Q: The target is the Na+-translocating membrane potential-generating system MpsC domain-containing protein from Cyanobacteriota: MEIPKPTKGQLERNLSQRIQGLYRSYLESQPAEVACQIFDNKIAIVLDNFMTRPVQLLAEQGKRELAQQVRFNLNKALEPQLKALIEEVVGVPVIDWLSDAKLESGHIGTIAILAATPELGQEASTTAVKSEKAIADGDE

The starting binder is a nanobody, numbered sequentially along its chain: QVQLVESGGALVQPGGSLRLSCAASGFTISGKYMRWYRQAPGKEREWVAGMSSDRLVTSYEDSVKGRFTISRDDARNTVYLQMNSLKPEDTAVYYCNVAELGSYWGQGTQVTVSS

In silico complex, binder last:
């Protein structure tokens, strides 16, 4: 029995949920939102309103530069686990990682580059219509 | 003791097929991202195929797509690579790997495709 491949959207939601779990597990804090979008061999990941309590306290005391340095280094420390998580979910190695964080907005933005495009389940598209023959044309 | 043992490599003619096996012991493959690599003489080890930890996503390096199929049997703790339409360029030692074992690599299994 064949297990159906996930659609792009299903995989993106799985990544978002797993990333929130990772932050909860390692930092006892999680982003308010995680947005993931897979395109070609790349994944865009945006985290909203992520701040640990120590970082938040520093920012509230007006120590903005220190708060940003701590936040940046915490994110850097999690990179190996984030890469491993992504690879586990998408089944493809991560070969490059471009990430930055902005204290004022609370956003962390990342582009992960993959070794190949993950094989995904069929979505309604013009490409799928061209390639698929079995059911659309019946007994031919 | 943690171990990955590859087997099934052989000498085959172009166009032939082989099925490689990777038996894991000392840990369970269930829930893990399992992957195959290969290393041709004089070249770096390269990723060939992968299967996500939930087994729902498979991916392949472009040159093997459509010819190779990764599969796994979690109950037997074994990963497979079905290789069809083999070409001389597929000649290499093949390894399975799991990222959690870091730089661990087994002995590999030799696949040789020649006339």
């Amino acid at each position: 029995m064949e297990i159906p491949k996930p659609t792009k959207g299903q995989l993106e939601r799985n990544l978002s949920q797993r990333i929130q779990g990772l932050y909860r597990s390692y930092l006892e804090s999680q982003p308010a939102e995680v947005a993931c979008q897979i395109f070609d061999n790349k994944i865009a990941i945006v985290l909203d309103n992520f701040m640990t309590r120590p970082v938040q306290l520093l920012a509230e005391q007006g120590k903005r530069e220190l708060a940003q340095q701590v936040r940046f280094n915490l994110n850097k420390a999690l990179e190996p686990q984030l890469k491993a998580l992504i690879e586990e979910v998408v089944g493809v190695p991560v070969i490059d990682w471009l990430s930055d964080a902005k204290l004022e907005s609370g956003h962390i933005g990342t582009i992960a580059i993959l070794a190949a495009t993950p094989e995904l389940g069929q979505e309604a598209s013009t490409t799928a219509v061209k390639s698929e023959k079995a059911i659309a044309d019946g007994d031919e | 003791q943690v171990q990955l043992v590859e087997s099934g490599g052989a000498l085959v003619q172009p166009g032939g097929s082989l099925r490689l096996s990777c038996a894991a012991s000392g840990f369970t493959i269930s829930g893990k991202y399992m992957r195959w690599y290969r290393q041709a003489p004089g070249k770096e080890r390269e990723w060939v195929a992968g299967m996500s930890s939930d087994r729902l996503v498979t991916s392949y390096e472009d040159s093997v797509k459509g010819r190779f199929t990764i599969s796994r049997d979690d109950a037997r703790n074994t990963v497979y690579l079905q290789m069809n339409s083999l070409k001389p360029e597929d000649t290499a030692v093949y390894y399975c790997n799991v990222a959690e074992l870091g730089s661990y690599w087994g002995q590999g299994t030799q696949v040789t495709v020649s006339s």

The structures here are modeled, so every effect on binding is a prediction, not a measurement.

The first step is V57I. Does it do anything to binding at all?

A: Yes, it is predicted to strengthen it. The binder's Val57, in CDR2, rests against target Pro6, Leu11 and Val90. Ile57 only grazes target Glu88, Val89 and Gly91, while the binder's Ala99 gains a contact with target Lys83. Isoleucine keeps the branched, nonpolar character and adds a carbon, but its own contacts don't explain the gain. V57I joins the parent sequence, the best design so far, on which each step builds.

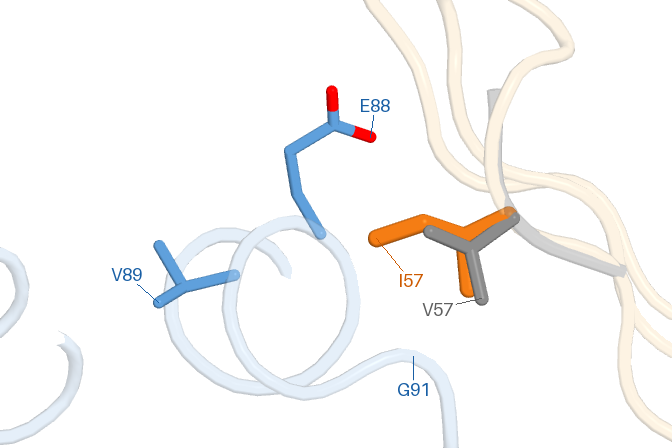
V57I near target Glu88, Val89 and Gly91, with the old binder laid onto the new pose, the old side chain gray, the new one orange and target residues blue. These views use one predicted model apiece and draw its polar contacts as dashes; some don't hold up in repeat predictions, and the text doesn't count them.

Q: Is the S53D variant predicted to strengthen or weaken binding?

A: To weaken it greatly. Ser53 in CDR2 hydrogen-bonds to target Glu88 through both backbone and side chain, and with aspartate there the binder finds no reliable pose. A negative charge beside that glutamate may be poorly tolerated in this parent sequence, so serine stays.

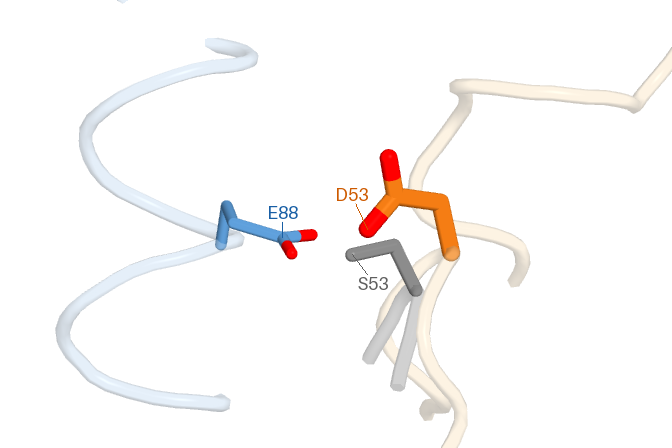
S53D beside target Glu88.

Q: Judge S53D together with E100K: does binding drop?

A: No, predicted binding climbs. The pose shifts, and Asp53 forms a salt bridge with target Arg18 and a backbone hydrogen bond with target Glu88, despite their like charges. In CDR3, Glu100 lies against target Gln81 and Ala84, whereas Lys100 makes a salt bridge with Glu88. The binder's Trp47 gains contact with target Ala116, and its Leu56 and Ile57 with target Pro6. Its Tyr33 and Ser59 lose hydrogen bonds to target Gly91, and Ala99 leaves target Lys83.

Since S53D alone fares so badly, E100K makes the difference, plausibly by offsetting the negative charge around Glu88. Both substitutions carry forward.

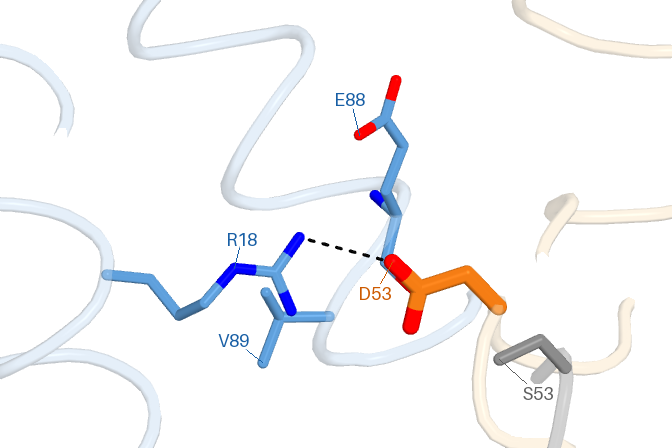
S53D with target Arg18, Glu88 and Val89, the old binder laid onto the new pose.

Q: Does L56K strengthen binding to the target?

A: No, predicted binding stays about the same. Leu56 in CDR2 touches target Ile3 and Pro6, while lysine keeps only Ile3. The hydrocarbon stretch of lysine may stand in for part of leucine's surface. The parent sequence keeps Leu56.

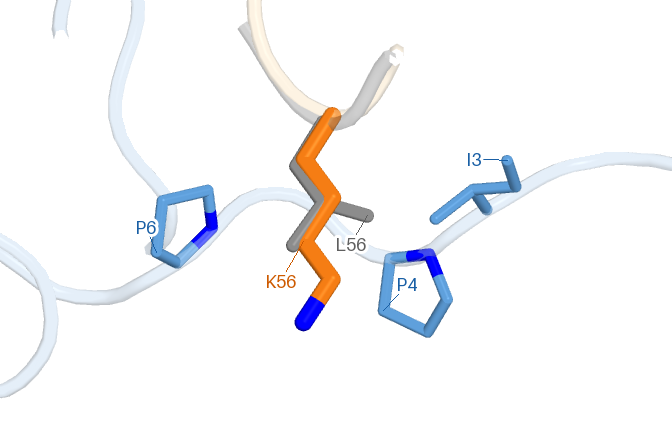
L56K near target Ile3, Pro4 and Pro6.

Q: Does R55G make any difference to binding?

A: Yes, it strengthens it in the model. Neither arginine nor glycine at this CDR2 position holds a lasting contact with the target, and neighboring Leu56 loses touch with target Pro6, so the contacts don't account for the result. Glycine might let the loop turn more easily, though that is conjecture. R55G is kept.

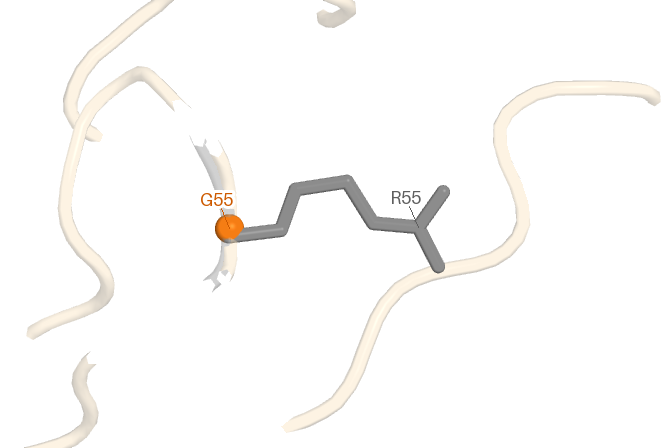
R55G, with no target residue close enough to be drawn.

Q: Is S52A expected to strengthen or weaken binding?

A: To weaken it sharply. Ser52 in CDR2 only brushes target Glu88, Val89, Val90 and Gly91, yet the alanine variant has no convincing placement on the target. Such light contacts don't explain why removing a hydroxyl costs so much in this parent sequence. The substitution is set aside.

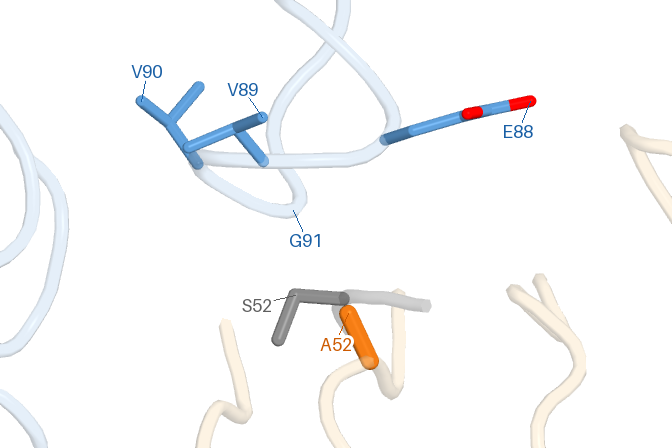
S52A alongside target Glu88, Val89, Val90 and Gly91.

Q: Consider D53I with I57Y: does binding drop?

A: Yes, predicted binding drops steeply, and no dependable pose emerges. Isoleucine at 53 cannot make aspartate's salt bridge with target Arg18. The binder's Ile57 by now nestles among target Pro6, Leu11, Val90 and Pro118, a nonpolar patch where tyrosine may be too bulky. This step can't separate the two effects, and neither substitution is kept.

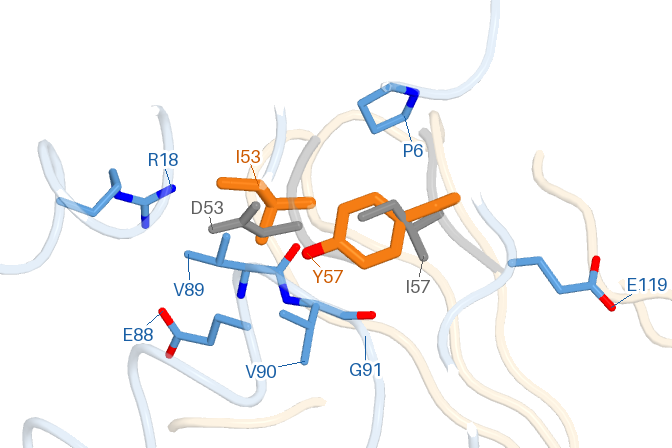
D53I and I57Y laid onto the earlier design's pose, near target Pro6, Arg18, Glu88, Val90 and Glu119.

Q: Does L56I strengthen binding?

A: No, it is predicted to get weaker. Leu56 leans on target Ile3, and Ile56 reaches both Ile3 and Lys5, so lost contact isn't the explanation. Branching closer to the backbone may suit this part of CDR2 less well. Leucine stays.

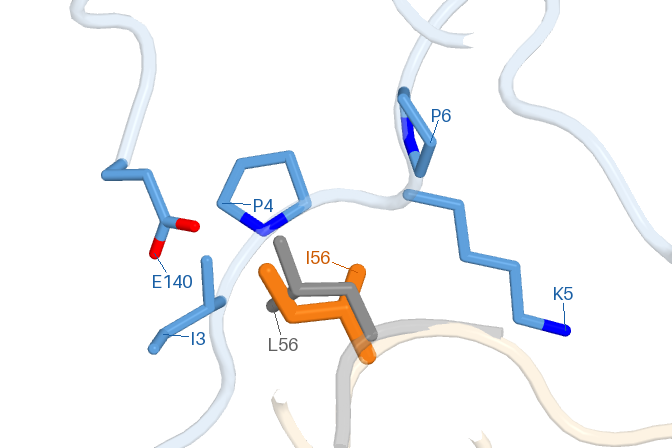
L56I with target Ile3, Pro4, Lys5, Pro6 and Glu140.

Q: Does pairing D53Y with L56I do anything to binding?

A: Yes, it weakens the modeled binding. Tyr53 keeps the backbone hydrogen bond with target Glu88 and lies against target Arg18, Glu88 and Val89, but gives up the salt bridge. Ile56 touches target Ile3, as leucine does. Because L56I is unfavorable by itself, the loss can't be pinned on tyrosine. The parent sequence is unchanged.

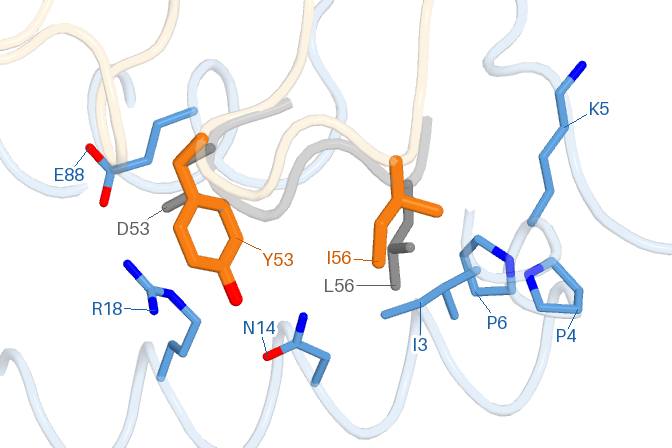
D53Y and L56I among target residues including Ile3, Pro6, Arg18 and Glu88.

Q: Is M51L combined with S52A predicted to strengthen or weaken binding?

A: To strengthen it. Both CDR2 positions stay at the fringe of the interface: before and after, residue 51 skims target Gly91, and residue 52 skims target Glu88 through Gly91. The changes appear elsewhere. The binder's Tyr33 gains a hydrogen bond to the backbone of target Val92, Leu56 regains target Pro6, and Ile57 trades target Val90 for Leu120.

S52A alone is very damaging on the same parent sequence, so Leu51 may reshape the loop's packing in a way that accommodates alanine. No step shows M51L by itself. Both carry forward.

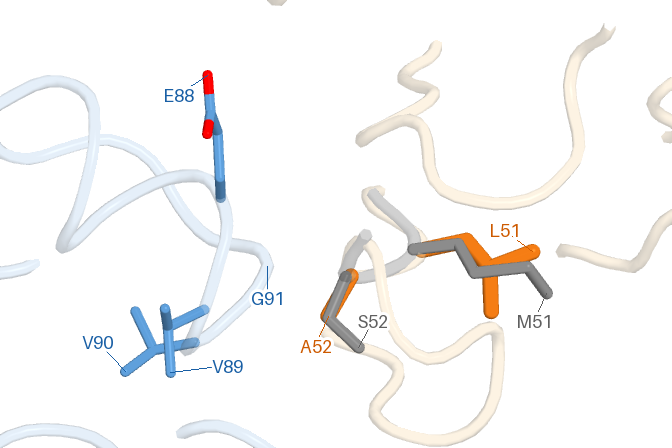
M51L and S52A near target Glu88, Val89, Val90 and Gly91.

Q: Judge the variant with D53L and L56T: does binding fall?

A: Yes, it is predicted to fall a long way, with no well-defined pose. Leucine at 53 removes the charge that pairs with target Arg18. Threonine at 56 is shorter and more polar than the leucine now spanning target Ile3, Lys5 and Pro6. Either change could contribute, and neither is adopted.

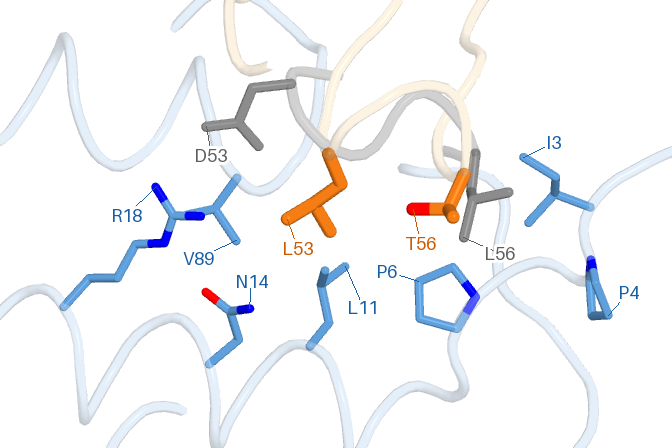
D53L and L56T with target residues including Ile3, Pro6, Leu11, Arg18 and Val89.

Q: Do T58K and K100R together strengthen binding?

A: No, computed binding gets weaker. Thr58 in CDR2 hydrogen-bonds to target Lys5 and Glu119 and also pairs backbone to backbone with Glu119. Lys58 hardly reaches that glutamate, despite its opposite charge. Likewise, Arg100 only grazes target Glu88, where Lys100 makes a salt bridge. Geometry seems to matter as well as charge, though the cost can't be divided between the two. Thr58 and Lys100 remain.

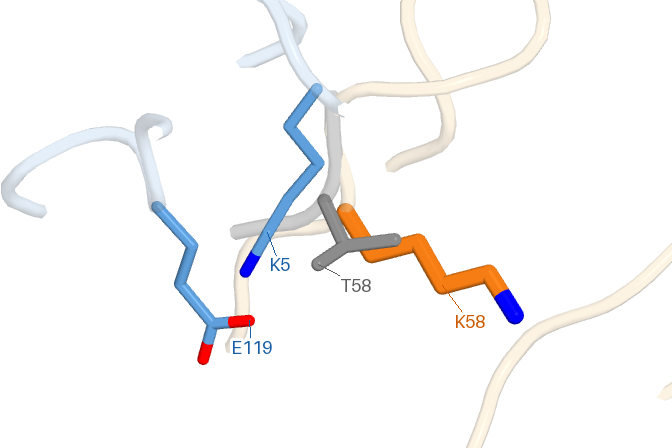
T58K beside target Lys5 and Glu119.

Q: Does D53I on its own do anything at all?

A: Not really, the prediction is neutral. Ile53 loses the salt bridge with target Arg18 but retains the backbone hydrogen bond with target Glu88, and it rests on Glu88 and Val89. The added packing and relief from like-charge repulsion may balance the loss. This also casts suspicion on I57Y in the earlier pair, although the parent sequence differs. Asp53 stays.

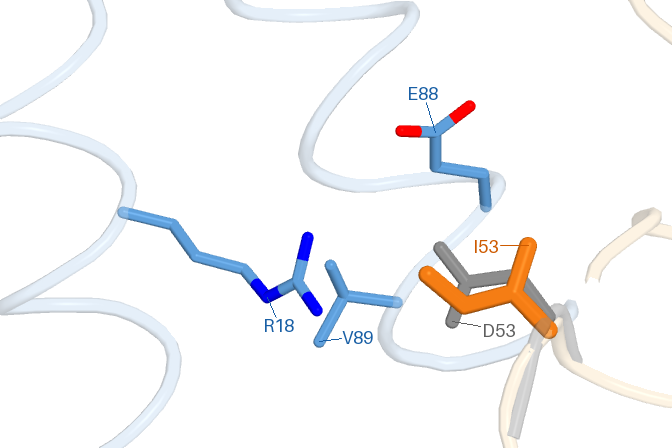
D53I with target Arg18, Glu88 and Val89.

Q: Is S59A predicted to strengthen or weaken binding?

A: To weaken it severely. Ser59 in CDR2 sits against target Val92, and with alanine the binder's placement becomes uncertain. Serine hydrogen-bonds to the backbone of target Gly91 in some related models, so its hydroxyl may matter, but that bond isn't a steady feature of this parent sequence. Serine is retained.

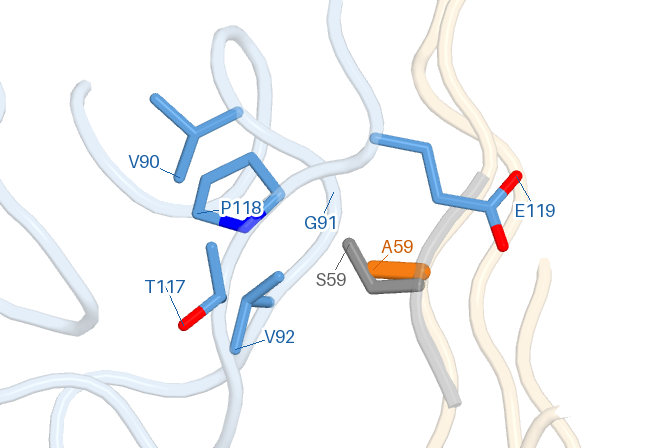
S59A near target Val90, Gly91, Val92, Thr117, Pro118 and Glu119.

Q: Take A99P: does binding drop?

A: No, it holds steady in the prediction. Neither alanine nor proline at this CDR3 position engages the target consistently. Elsewhere, the binder's Ser59 gains a hydrogen bond to the backbone of target Gly91 as its Tyr33 loses the one to target Val92, perhaps an even trade. A99P isn't carried forward.

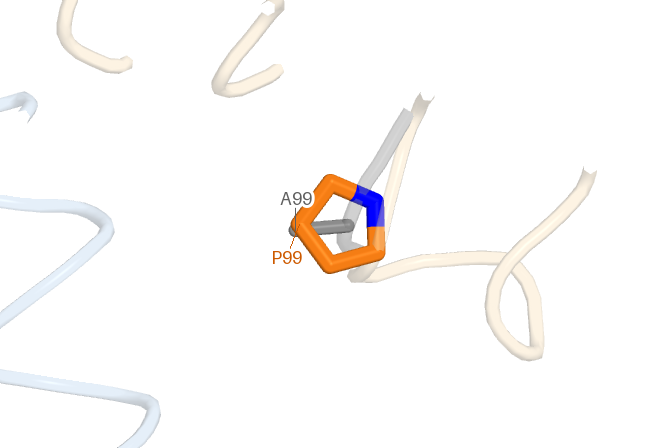
A99P, with no target residue near enough to be shown.

Q: Does A52P with S59I strengthen binding?

A: No, predicted binding gets far weaker, and the variant lacks a credible pose. Ala52 lies lightly along target Glu88 through Gly91, where proline could distort the binder's loop. Isoleucine at 59 removes the hydroxyl and adds bulk next to target Val92. The result agrees with a need for serine there, but proline could also be responsible. Both are discarded.

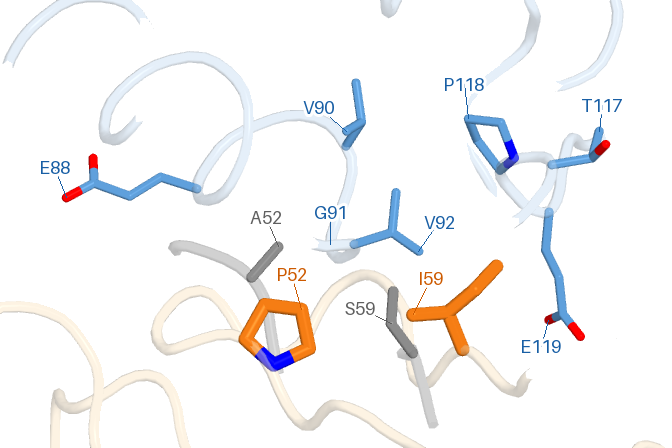
A52P and S59I with target residues including Glu88, Gly91, Val92 and Glu119.

Q: Does S103D have any effect on binding?

A: Not really, it is predicted to be neutral. This CDR3 position makes no persistent target contact as serine or aspartate, so the new charge probably has little to attract or repel. The parent sequence keeps Ser103.

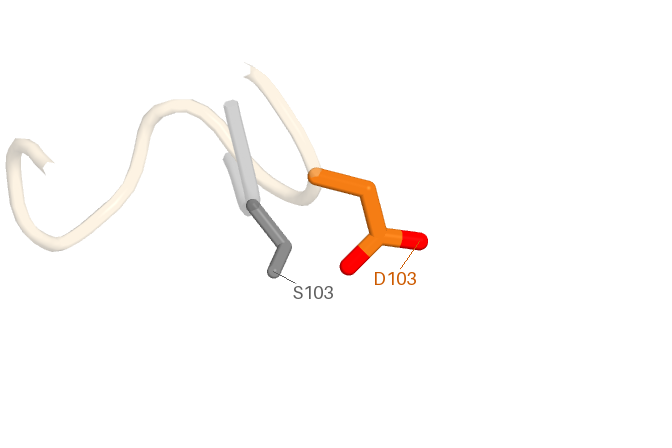
S103D, with no target residue within drawing distance.

Q: Is G50A expected to strengthen or weaken binding?

A: Neither; predicted binding stays about the same. Glycine and alanine at this CDR2 position both just touch target Gly91. The binder's Ser59 gains a hydrogen bond to the Gly91 backbone, while its Tyr33 loses both its hydrogen bond and its packing with target Val92. The methyl group appears to be tolerated without net benefit, and Gly50 stays.

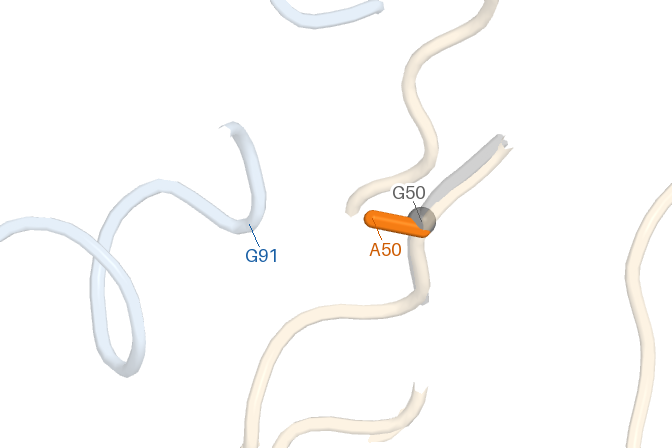
G50A next to target Gly91.

Q: Which design comes out best overall?

A: The one carrying M51L, S52A, S53D, R55G, V57I and E100K. It is predicted to bind far better than the starting nanobody, and its interface is modeled with confidence: QVQLVESGGALVQPGGSLRLSCAASGFTISGKYMRWYRQAPGKEREWVAGLADDGLITSYEDSVKGRFTISRDDARNTVYLQMNSLKPEDTAVYYCNVAKLGSYWGQGTQVTVSS

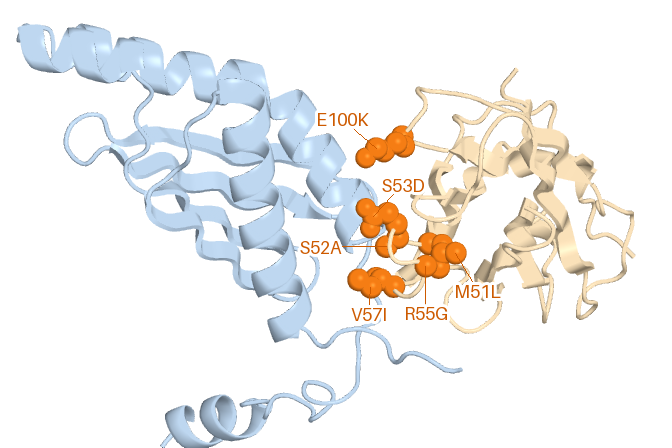
The whole final complex, with the target pale blue, the binder pale orange and side chains that differ from the start as orange spheres.

Q: What does this target want from a binder?

A: The predictions favor an interface led by CDR2 and supported by aromatic residues. Aliphatic side chains suit the target's N-terminal region, with binder Leu56 on target Ile3, Lys5 and Pro6, and binder Ile57 on target Pro6, Leu11 and Leu120. Small hydroxyl-bearing residues are favored next door: Thr58 bonds to target Lys5 and Glu119, and Ser59 fits against target Val92.

On the target's helices, the models favor binder Lys100 opposite Glu88. Binder position 53 holds a backbone hydrogen bond to that same glutamate, and does about equally well with aspartate reaching target Arg18 or isoleucine resting on target Val89. Within the loop, Leu51 with Ala52 is favored, as is Gly55.

The binder's Tyr33 covers target Glu87, Glu88, Gly91 and Val92, its Trp47 covers target Val92, Pro93, Ala115 and Ala116, and its Tyr60 meets target Glu119. No step varies these aromatics, so their value is inferred from contacts alone.

The predictions argue against Asp53 while Glu100 remains, Ala52 while Met51 remains, isoleucine at 56 and alanine at 59. Tyr57, Thr56, Leu53, Tyr53, Lys58, Arg100, Pro52 and Ile59 appear only in unfavorable pairs, so the case against each is less certain.